# A minibinder on the helical face of a winged helix-turn-helix regulator

The binder covers a mostly helical surface of a winged helix-turn-helix transcriptional regulator from the Chryseobacterium group, where leucines and phenylalanines lie among polar side chains. The binder has 84 residues and meets this surface through its second and third helices and the loop between them. All structures and binding effects here are computed estimates, untested by experiment.

Target: MRKEHSTNTLNEIHIHNSCSLQYAVDLISKRWSLIILCRLQKGKMRFNELYKSIDKITERMLSLRLKELENQKLIKKEIIYQVPLNTEYELTELGLKLSNTFNELRAFGEIHKKALKK

Starting design: SEIAAARKKERKKARAEMRKYLSEDEIEELFGMVDDMLPEAFGGGDDDDLDDELKKAKKRFVKAAYRFAELIAEIVSNVRAAAQ

Structure prediction before any mutation:
């Protein structure tokens, strides 16, 4: 729960930067973003391979999420000259670190749930 | 306690890295989010009574939570640079 009024009073100047912080956290939390990173932990994948591996995503949404992840520098795109044109995606070092860190957080959540059930 | 000491150590390390990307006010905001991720029992006085596996898991979680904050700081910097 955020502190109420002290934040709001100063936020007119800080909002661009503070909104960017919350916005970046929200981007990582967006539907599909984490599962895309999860798929890429296994290796480079082409657009159509990612599309087929993620249930219920549309091509438009996948394209949007990949662009966002690239802007965040969590993935990188390589154009492999082929006939037809091939594009592969892979995690950057930052993307790999983020995915590993998130896996650690998730793993603890499961351990903690089990400890509470005892 | 070991968990409280680990938390203090990791927070100090994370702040040093995050200063490369964020202001002190922004760092404190992210640390607020980290604090919300850490269960209330992580700072409790009962650490020494935990079995060793749970204690290890809590220490790993504390470390992972602060590494997450560092990574968010770097991601924010990347998003800001891309918007220019």
């Amino acid at each position: 729960m955020r502190k109420e009024h002290s934040t709001n009073t100063l936020n007119e100047i800080h909002i661009h930067n503070s909104c960017s912080l919350q916005y970046a956290v929200d981007l990582i939390s967006k539907r599909w973003s984490l599962i895309i990173l999860c798929r890429l932990q296994k290796g480079k994948m082409r657009f159509n391979e990612l599309y087929k591996s993620i249930d219920k995503i549309t091509e438009r949404m996948l394209s949007l999420r990949l662009k966002e992840l690239e802007n965040q520098k969590l993935i990188k795109k390589e154009i492999i000259y082929q006939v037809p044109l091939n594009t592969e995606y892979e995690l950057t070092e930052l993307g790999l670190k983020l995915s590993n860190t998130f896996n650690e957080l998730r793993a603890f959540g499961e351990i903690h749930k089990k400890a509470l059930k005892k | 306690s070991e968990i409280a000491a680990a938390r203090k150590k990791e927070r100090k390390k994370a702040r040093a890295e995050m200063r490369k990307y964020l202001s002190e006010d922004e760092i404190e905001e992210l640390f607020g989010m980290v604090d919300d991720m850490l269960p209330e029992a992580f700072g409790g006085g009962d650490d020494d009574d935990l079995d060793d596996e749970l204690k290890k898991a809590k220490k790993r979680f504390v470390k992972a939570a602060y590494r997450f904050a560092e990574l968010i700081a770097e991601i924010v910097s990347n998003v800001r640079a891309a918007a220019q």

Each candidate is built on the working design, the best so far, and compared with it.

## Helix 3 and neighboring helix 2

Arg60 to Asn, Leu71 to Tyr and Asn78 to Val together make a candidate flagged as probably far looser than the working design. The original helix 3 residues form, respectively, a salt bridge to target Glu104, a nonpolar contact with target Leu94, Lys97 and Leu98, and a hydrogen bond to the backbone of target Gln72. The candidate has no reliable pose, and no single mutation can be blamed.

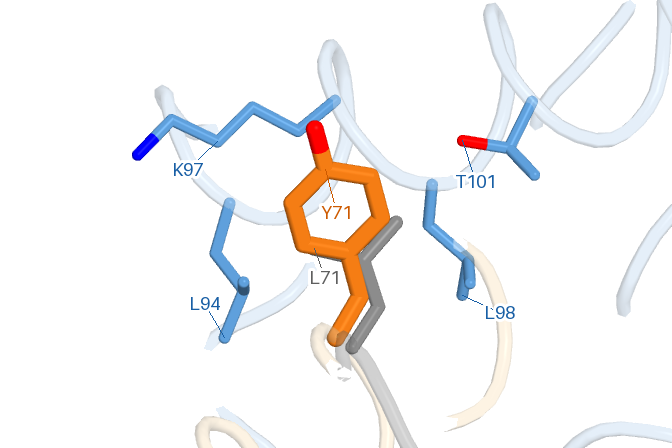
Leu71 to Tyr near target Leu94, Lys97, Leu98 and Thr101, with the old side chain gray, the new one orange and target residues blue. These views use one predicted model apiece and draw its polar contacts as dashes; the text goes by what most predictions agree on, which may be fewer bonds.

Introducing Glu29 to Gln in helix 2 leaves predicted affinity about the same. Either side chain rests against target Leu21, and binder Met33 now reaches target Val25. The charge seems to matter little here. The starting design stays.

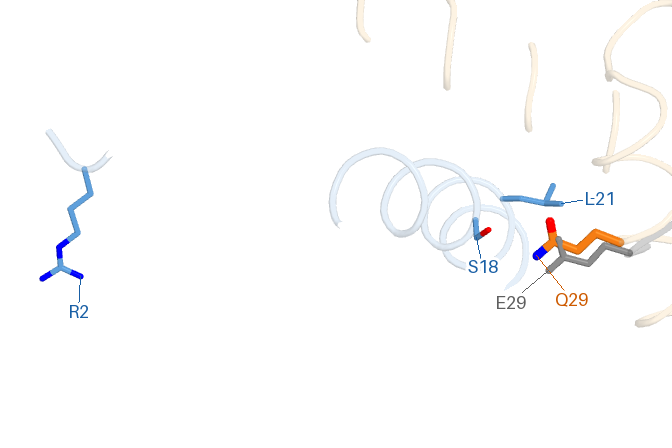
Glu29 to Gln near target Arg2, Ser18 and Leu21.

Computationally, the binder carrying Leu71 to Val binds comparably to the working design. Valine still meets target Leu94, Lys97 and Leu98, with small rearrangements along helix 3. A shorter nonpolar side chain appears sufficient, but leucine is retained.

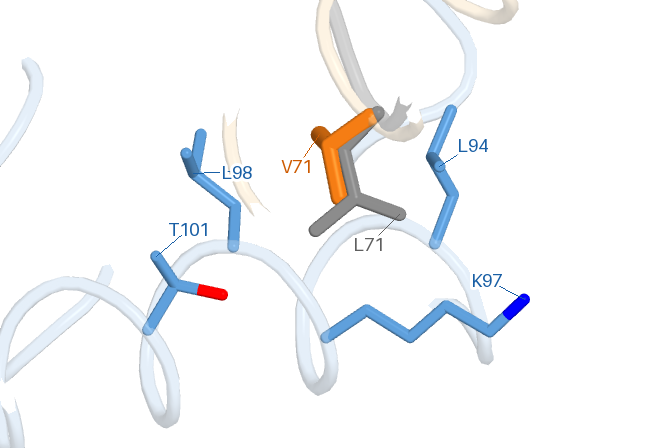
Leu71 to Val beside target Leu94, Lys97, Leu98 and Thr101.

Engagement of the target by the Ala65 to Glu variant is predicted to persist unchanged. Both residues only graze target Leu105, so this helix 3 position probably leaves room for a charge. Binder Met33 and Met37 pick up contacts without evident benefit, and alanine stays.

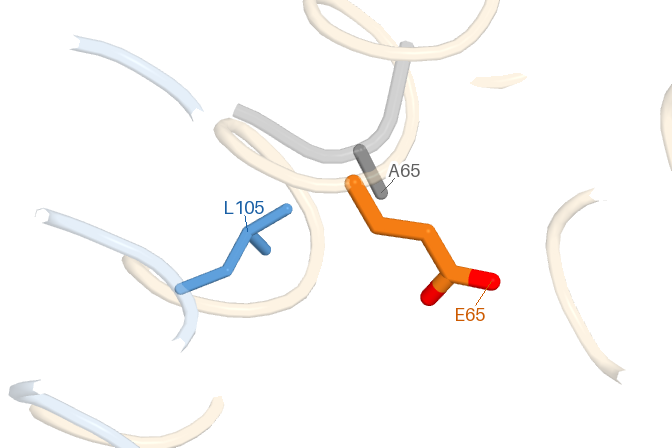
Ala65 to Glu near target Leu105.

## The nonpolar face of helix 3

Ile75 to Leu is flagged as probably tighter than the working design. Isoleucine touches target Ile28, Gln72 and Leu74, while leucine trades Gln72 for Ala24. Binder Phe68 also reaches target Ile28, and binder Val79 reaches target Ser20. Moving the branch farther from the backbone may fit this nonpolar hollow better. This candidate becomes the working design.

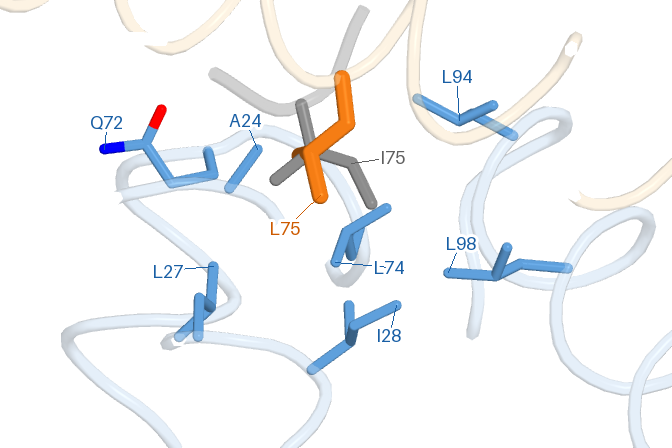
Ile75 to Leu among target Ala24, Ile28, Gln72 and Leu74.

Introducing Phe68 to Leu increases predicted affinity. The ring spreads across target Ile28, Leu98, Thr101 and Leu105, whereas leucine keeps Leu105 and reaches Phe102. The smaller side chain may seat more comfortably, suggesting that fit matters more than breadth of contact. Leu68 is carried forward.

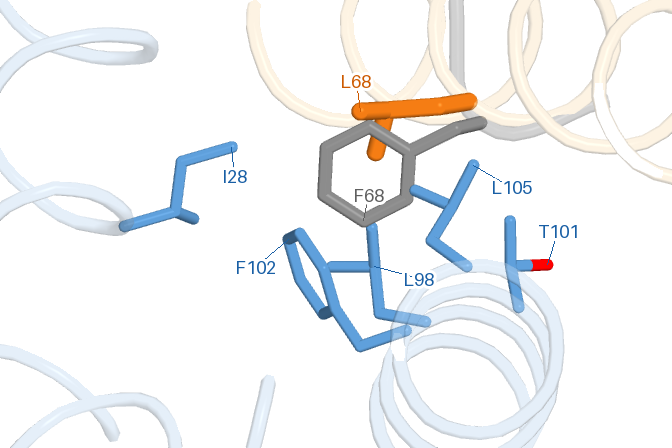
Phe68 to Leu among target Ile28, Leu98, Thr101, Phe102 and Leu105.

Computationally, the binder carrying Phe61 to Tyr binds far less favorably than the working design. Both rings lie against target Leu105 and Phe108, but at the far end of helix 3, binder Val76 and Arg80 leave target Ser20, and binder Val79 loses its backbone hydrogen bond to target Gln72. The added hydroxyl may be awkward in these nonpolar surroundings and displace the helix. Phe61 stays.

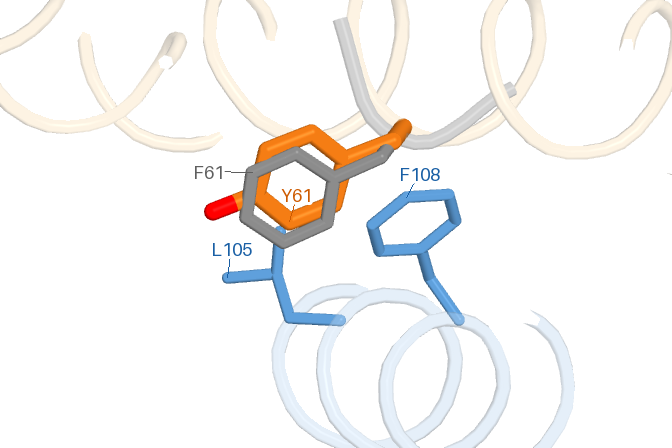
Phe61 to Tyr beside target Leu105 and Phe108.

Engagement by the Leu54 to Ala variant is predicted to wane sharply, and no dependable pose emerges. Leu54, early in helix 3, has no consistent target contact at this stage, so the contacts do not explain the loss. It may support the binder's own fold, and it is kept.

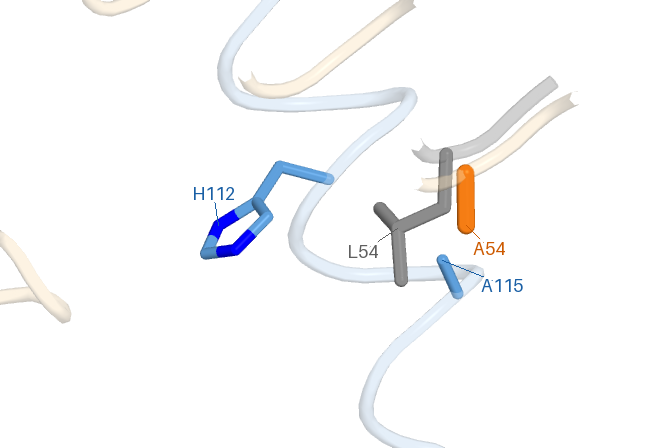
Leu54 to Ala near target His112 and Ala115.

The combination of Glu26 to Asp, Leu71 to Gly and Leu75 to Met is flagged as probably much looser, with its placement unresolved. Binder Glu26 only brushes target Leu21, but the leucines cover target Leu94, Lys97 and Leu98, and Ala24 and Leu74, respectively. Glycine removes a side chain and tends to destabilize helices, making it a plausible but unproven cause. None is adopted.

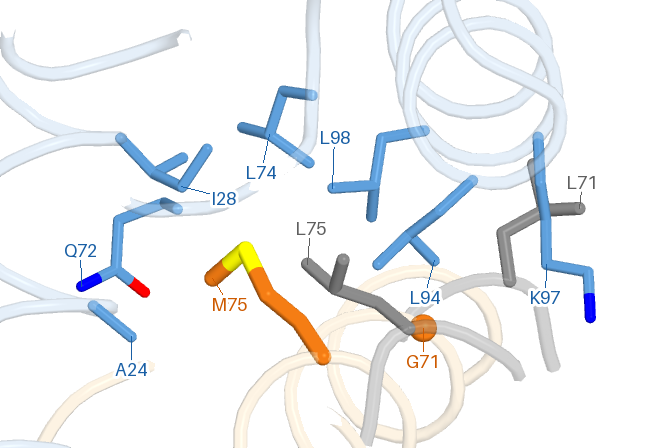
Leu75 to Met and Leu71 to Gly near target Ala24, Ile28, Leu74, Leu94 and Leu98.

Introducing Glu29 to Val, Leu71 to Lys and Val79 to Ile greatly decreases predicted affinity, again without a trustworthy pose. Beforehand, binder Glu29 touches target Leu21, and binder Val79 fits among target Ser20, Tyr23, Ala24 and Gln72. Lysine at 71 would bring a charge beside target Leu94, Leu98 and the like-charged Lys97, though its effect cannot be separated from the others. The working design stands.

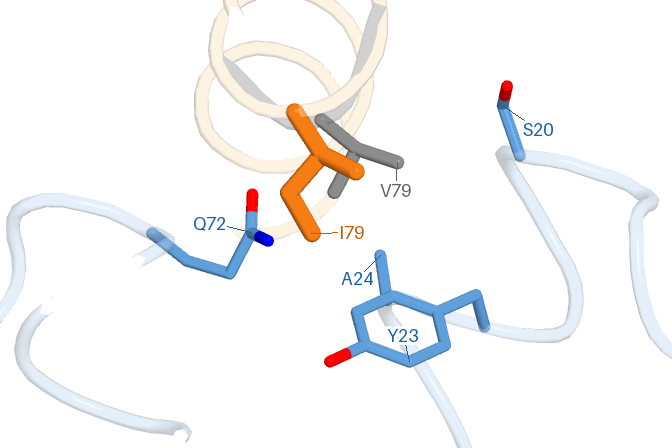
Val79 to Ile, laid onto the earlier design's pose, near target Ser20, Tyr23, Ala24 and Gln72.

## The end of helix 3, its middle and the loop

Computationally, the binder carrying Arg80 to Tyr binds less favorably than the working design. Both side chains touch target Ser20, and binder Leu75 adds a contact with target Gln72. These contacts leave the decline unexplained, although a flexible, charged side chain may suit this polar edge better than a ring. Arg80 stays.

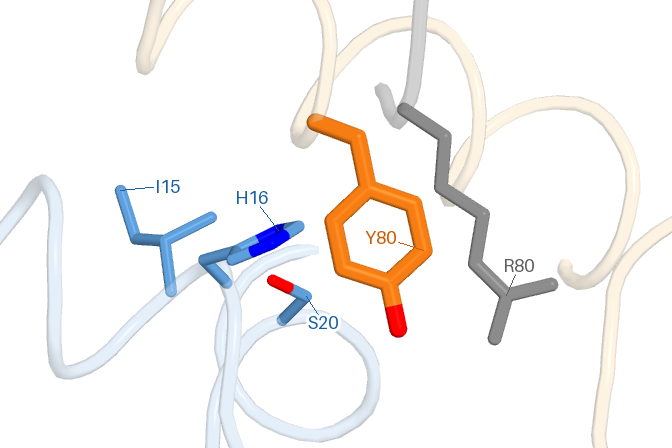
Arg80 to Tyr near target Ile15, His16 and Ser20.

Engagement by the variant combining Glu29 to Gln, Arg67 to Thr and Ile72 to Leu is predicted to intensify. Each position keeps its target partner: Leu21, Thr101 and Ile28, respectively. The new contacts arise elsewhere, with binder Met33 against target Leu21 and Gln22, and binder Leu38 against target Leu105. Helix 2 and the loop may be settling closer. Gln29 alone was neutral earlier, but no mutation can be credited individually. All three enter the working design.

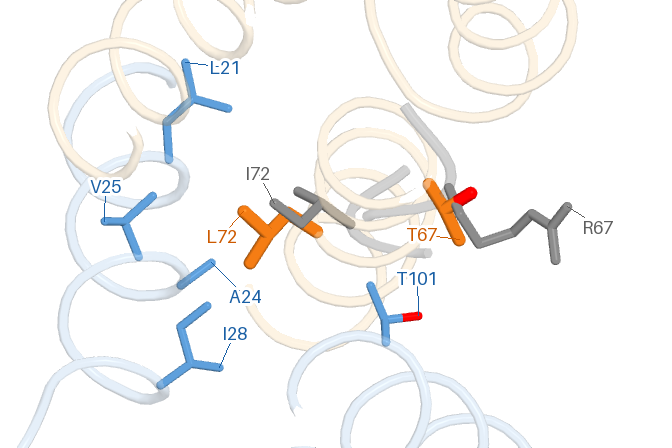
Ile72 to Leu and Arg67 to Thr near target Leu21, Ala24, Val25, Ile28 and Thr101.

Leu38 to Gln, Glu74 to Leu and Asn78 to Ser are together flagged as probably far looser. In the loop, residue 38 shifts from target Leu105 to Phe108. Residue 74 still meets target Leu94, but the shorter Ser78 loses the hydrogen bond to target Gln72. Binder Met33 also leaves target Leu21 and Gln22. Lost packing and lost hydrogen bonding could both contribute, and the set is dropped.

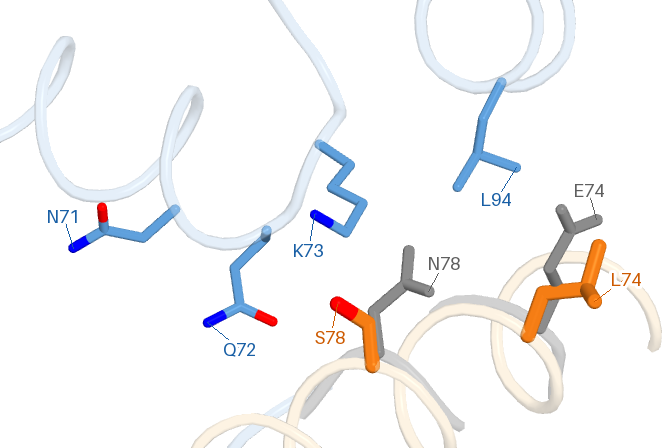
Asn78 to Ser and Glu74 to Leu near target Asn71, Gln72, Lys73 and Leu94.

Introducing Leu68 to Phe, a return to the starting residue, markedly decreases predicted affinity. The ring regains target Ile28, Leu98, Thr101 and Leu105 but gives up Phe102. Binder Met33 loses target Leu21 and Gln22, and binder Leu38 loses target Leu105. The bulkier residue may hold these neighbors away. Leucine, now favored in both directions, stays.

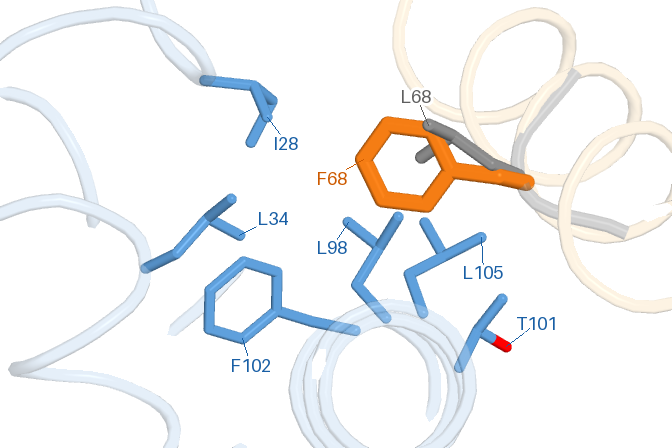
Leu68 to Phe among target Ile28, Leu98, Thr101, Phe102 and Leu105.

## Along the length of the interface

Computationally, the binder carrying Glu40 to Ile, Phe61 to Leu and Val79 to Ala binds much less favorably. Ile40 in the loop makes fuller contact with target His112, but Leu61 keeps target Phe108 while losing Leu105. Ala79 retains only target Tyr23, losing Ser20 and the backbone hydrogen bond to Gln72. Shrinking two well-separated contact residues probably outweighs the loop's gain, and the candidate is set aside.

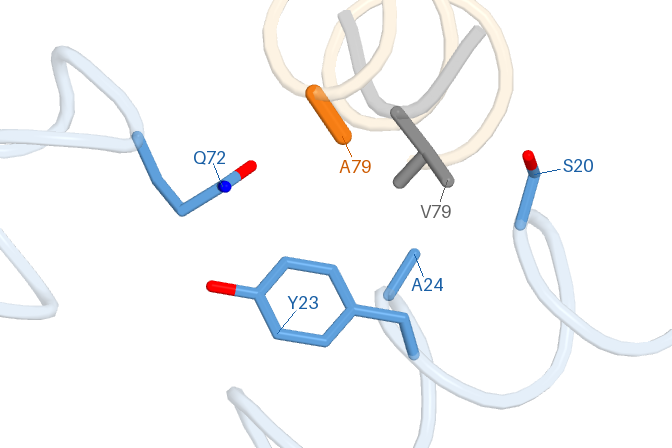
Val79 to Ala near target Ser20, Tyr23, Ala24 and Gln72.

Engagement by the Arg80 to Gln variant is predicted to wane. In the current working design, arginine hydrogen-bonds to target Ser20 and the backbone of target Asn17. Glutamine merely touches Ser20. Arginine's reach and hydrogen-bond donors seem useful here, and it is retained.

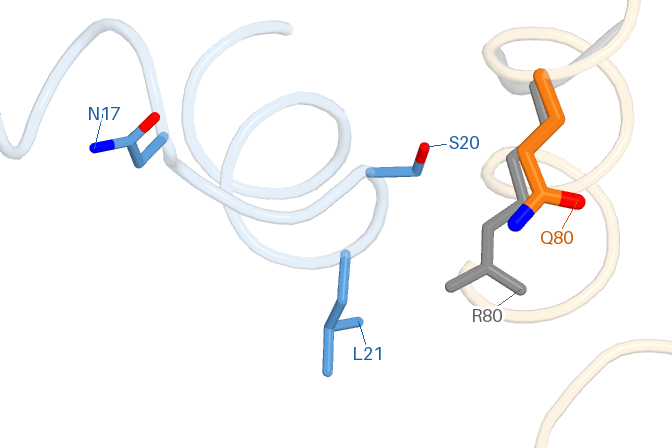
Arg80 to Gln near target Asn17, Ser20 and Leu21.

The set of Leu38 to Ser, Glu74 to Ser and Arg80 to Lys is flagged as probably looser. Ser38 leaves target Leu105 and only skims Phe108, while Ser74 stays on target Leu94. Lys80 touches target Ser20 but makes neither of arginine's hydrogen bonds. Positive charge alone may be insufficient, though the other mutations cloud that reading. None is kept.

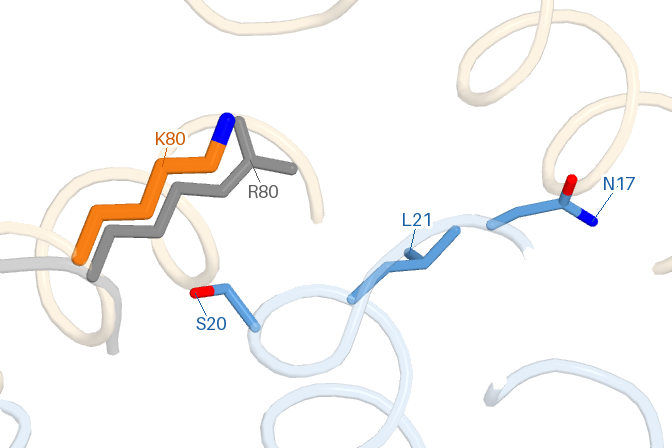
Arg80 to Lys near target Asn17, Ser20 and Leu21.

Introducing Leu75 to Gly greatly decreases predicted affinity. Contact with target Ala24 and Leu74 disappears, leaving a faint touch on target Leu94, and binder Val76 and Val79 lose target Ser20. An unfilled hollow and a less stable helix are both likely costs. Leu75 stays.

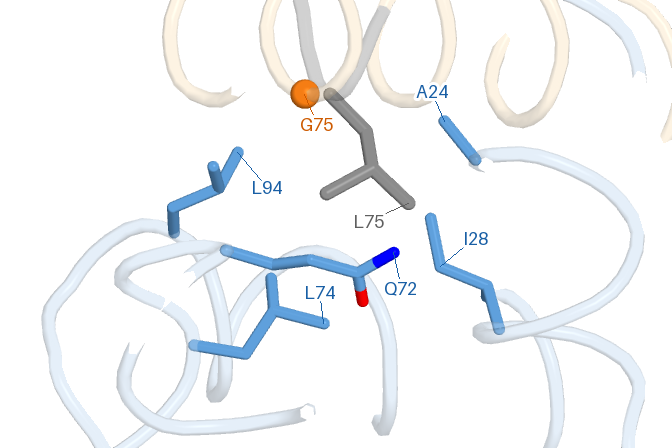
Leu75 to Gly near target Ala24, Ile28, Gln72, Leu74 and Leu94.

## The whole interface

The best design overall carries Glu29 to Gln, Arg67 to Thr, Phe68 to Leu, Ile72 to Leu and Ile75 to Leu. It is predicted to bind far better than the starting design, with a confidently modeled interface.

Final design: SEIAAARKKERKKARAEMRKYLSEDEIEQLFGMVDDMLPEAFGGGDDDDLDDELKKAKKRFVKAAYTLAELLAELVSNVRAAAQ

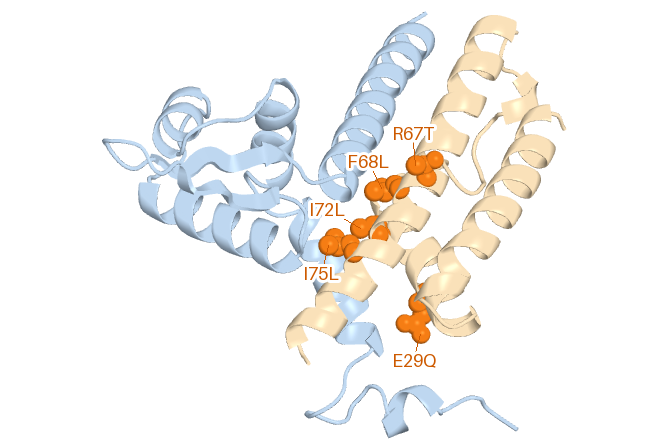
The final complex, with the target pale blue, the binder pale orange and side chains that differ from the start as orange spheres.

The predictions favor a closely fitted nonpolar stripe along binder helix 3. The clearest preferences are phenylalanine at 61 against target Leu105 and Phe108, leucine at 68 against target Phe102, and leucine at 75 against target Ala24 and Leu74. Position 71 accepts leucine or valine, and Leu54 matters, possibly through the fold. Binder Met33, Met37, Leu38 and Leu72 extend the packing, though their individual contributions are not isolated.

At the polar end, the predictions favor Arg80 reaching target Asn17 and Ser20. Binder Asn78 and Val79 hydrogen-bond to target Gln72 and seem worth keeping, although they were changed only in combinations. Binder position 29 tolerates glutamate or glutamine, and 65 tolerates alanine or glutamate.

The models argue against tyrosine at 61, phenylalanine at 68, alanine at 54, glycine at 75, and tyrosine or glutamine at 80. Less certainly, they disfavor polar residues at 38 and tyrosine, glycine or lysine at 71. Across this surface, they favor side chains that fit their site and let neighboring residues reach the target.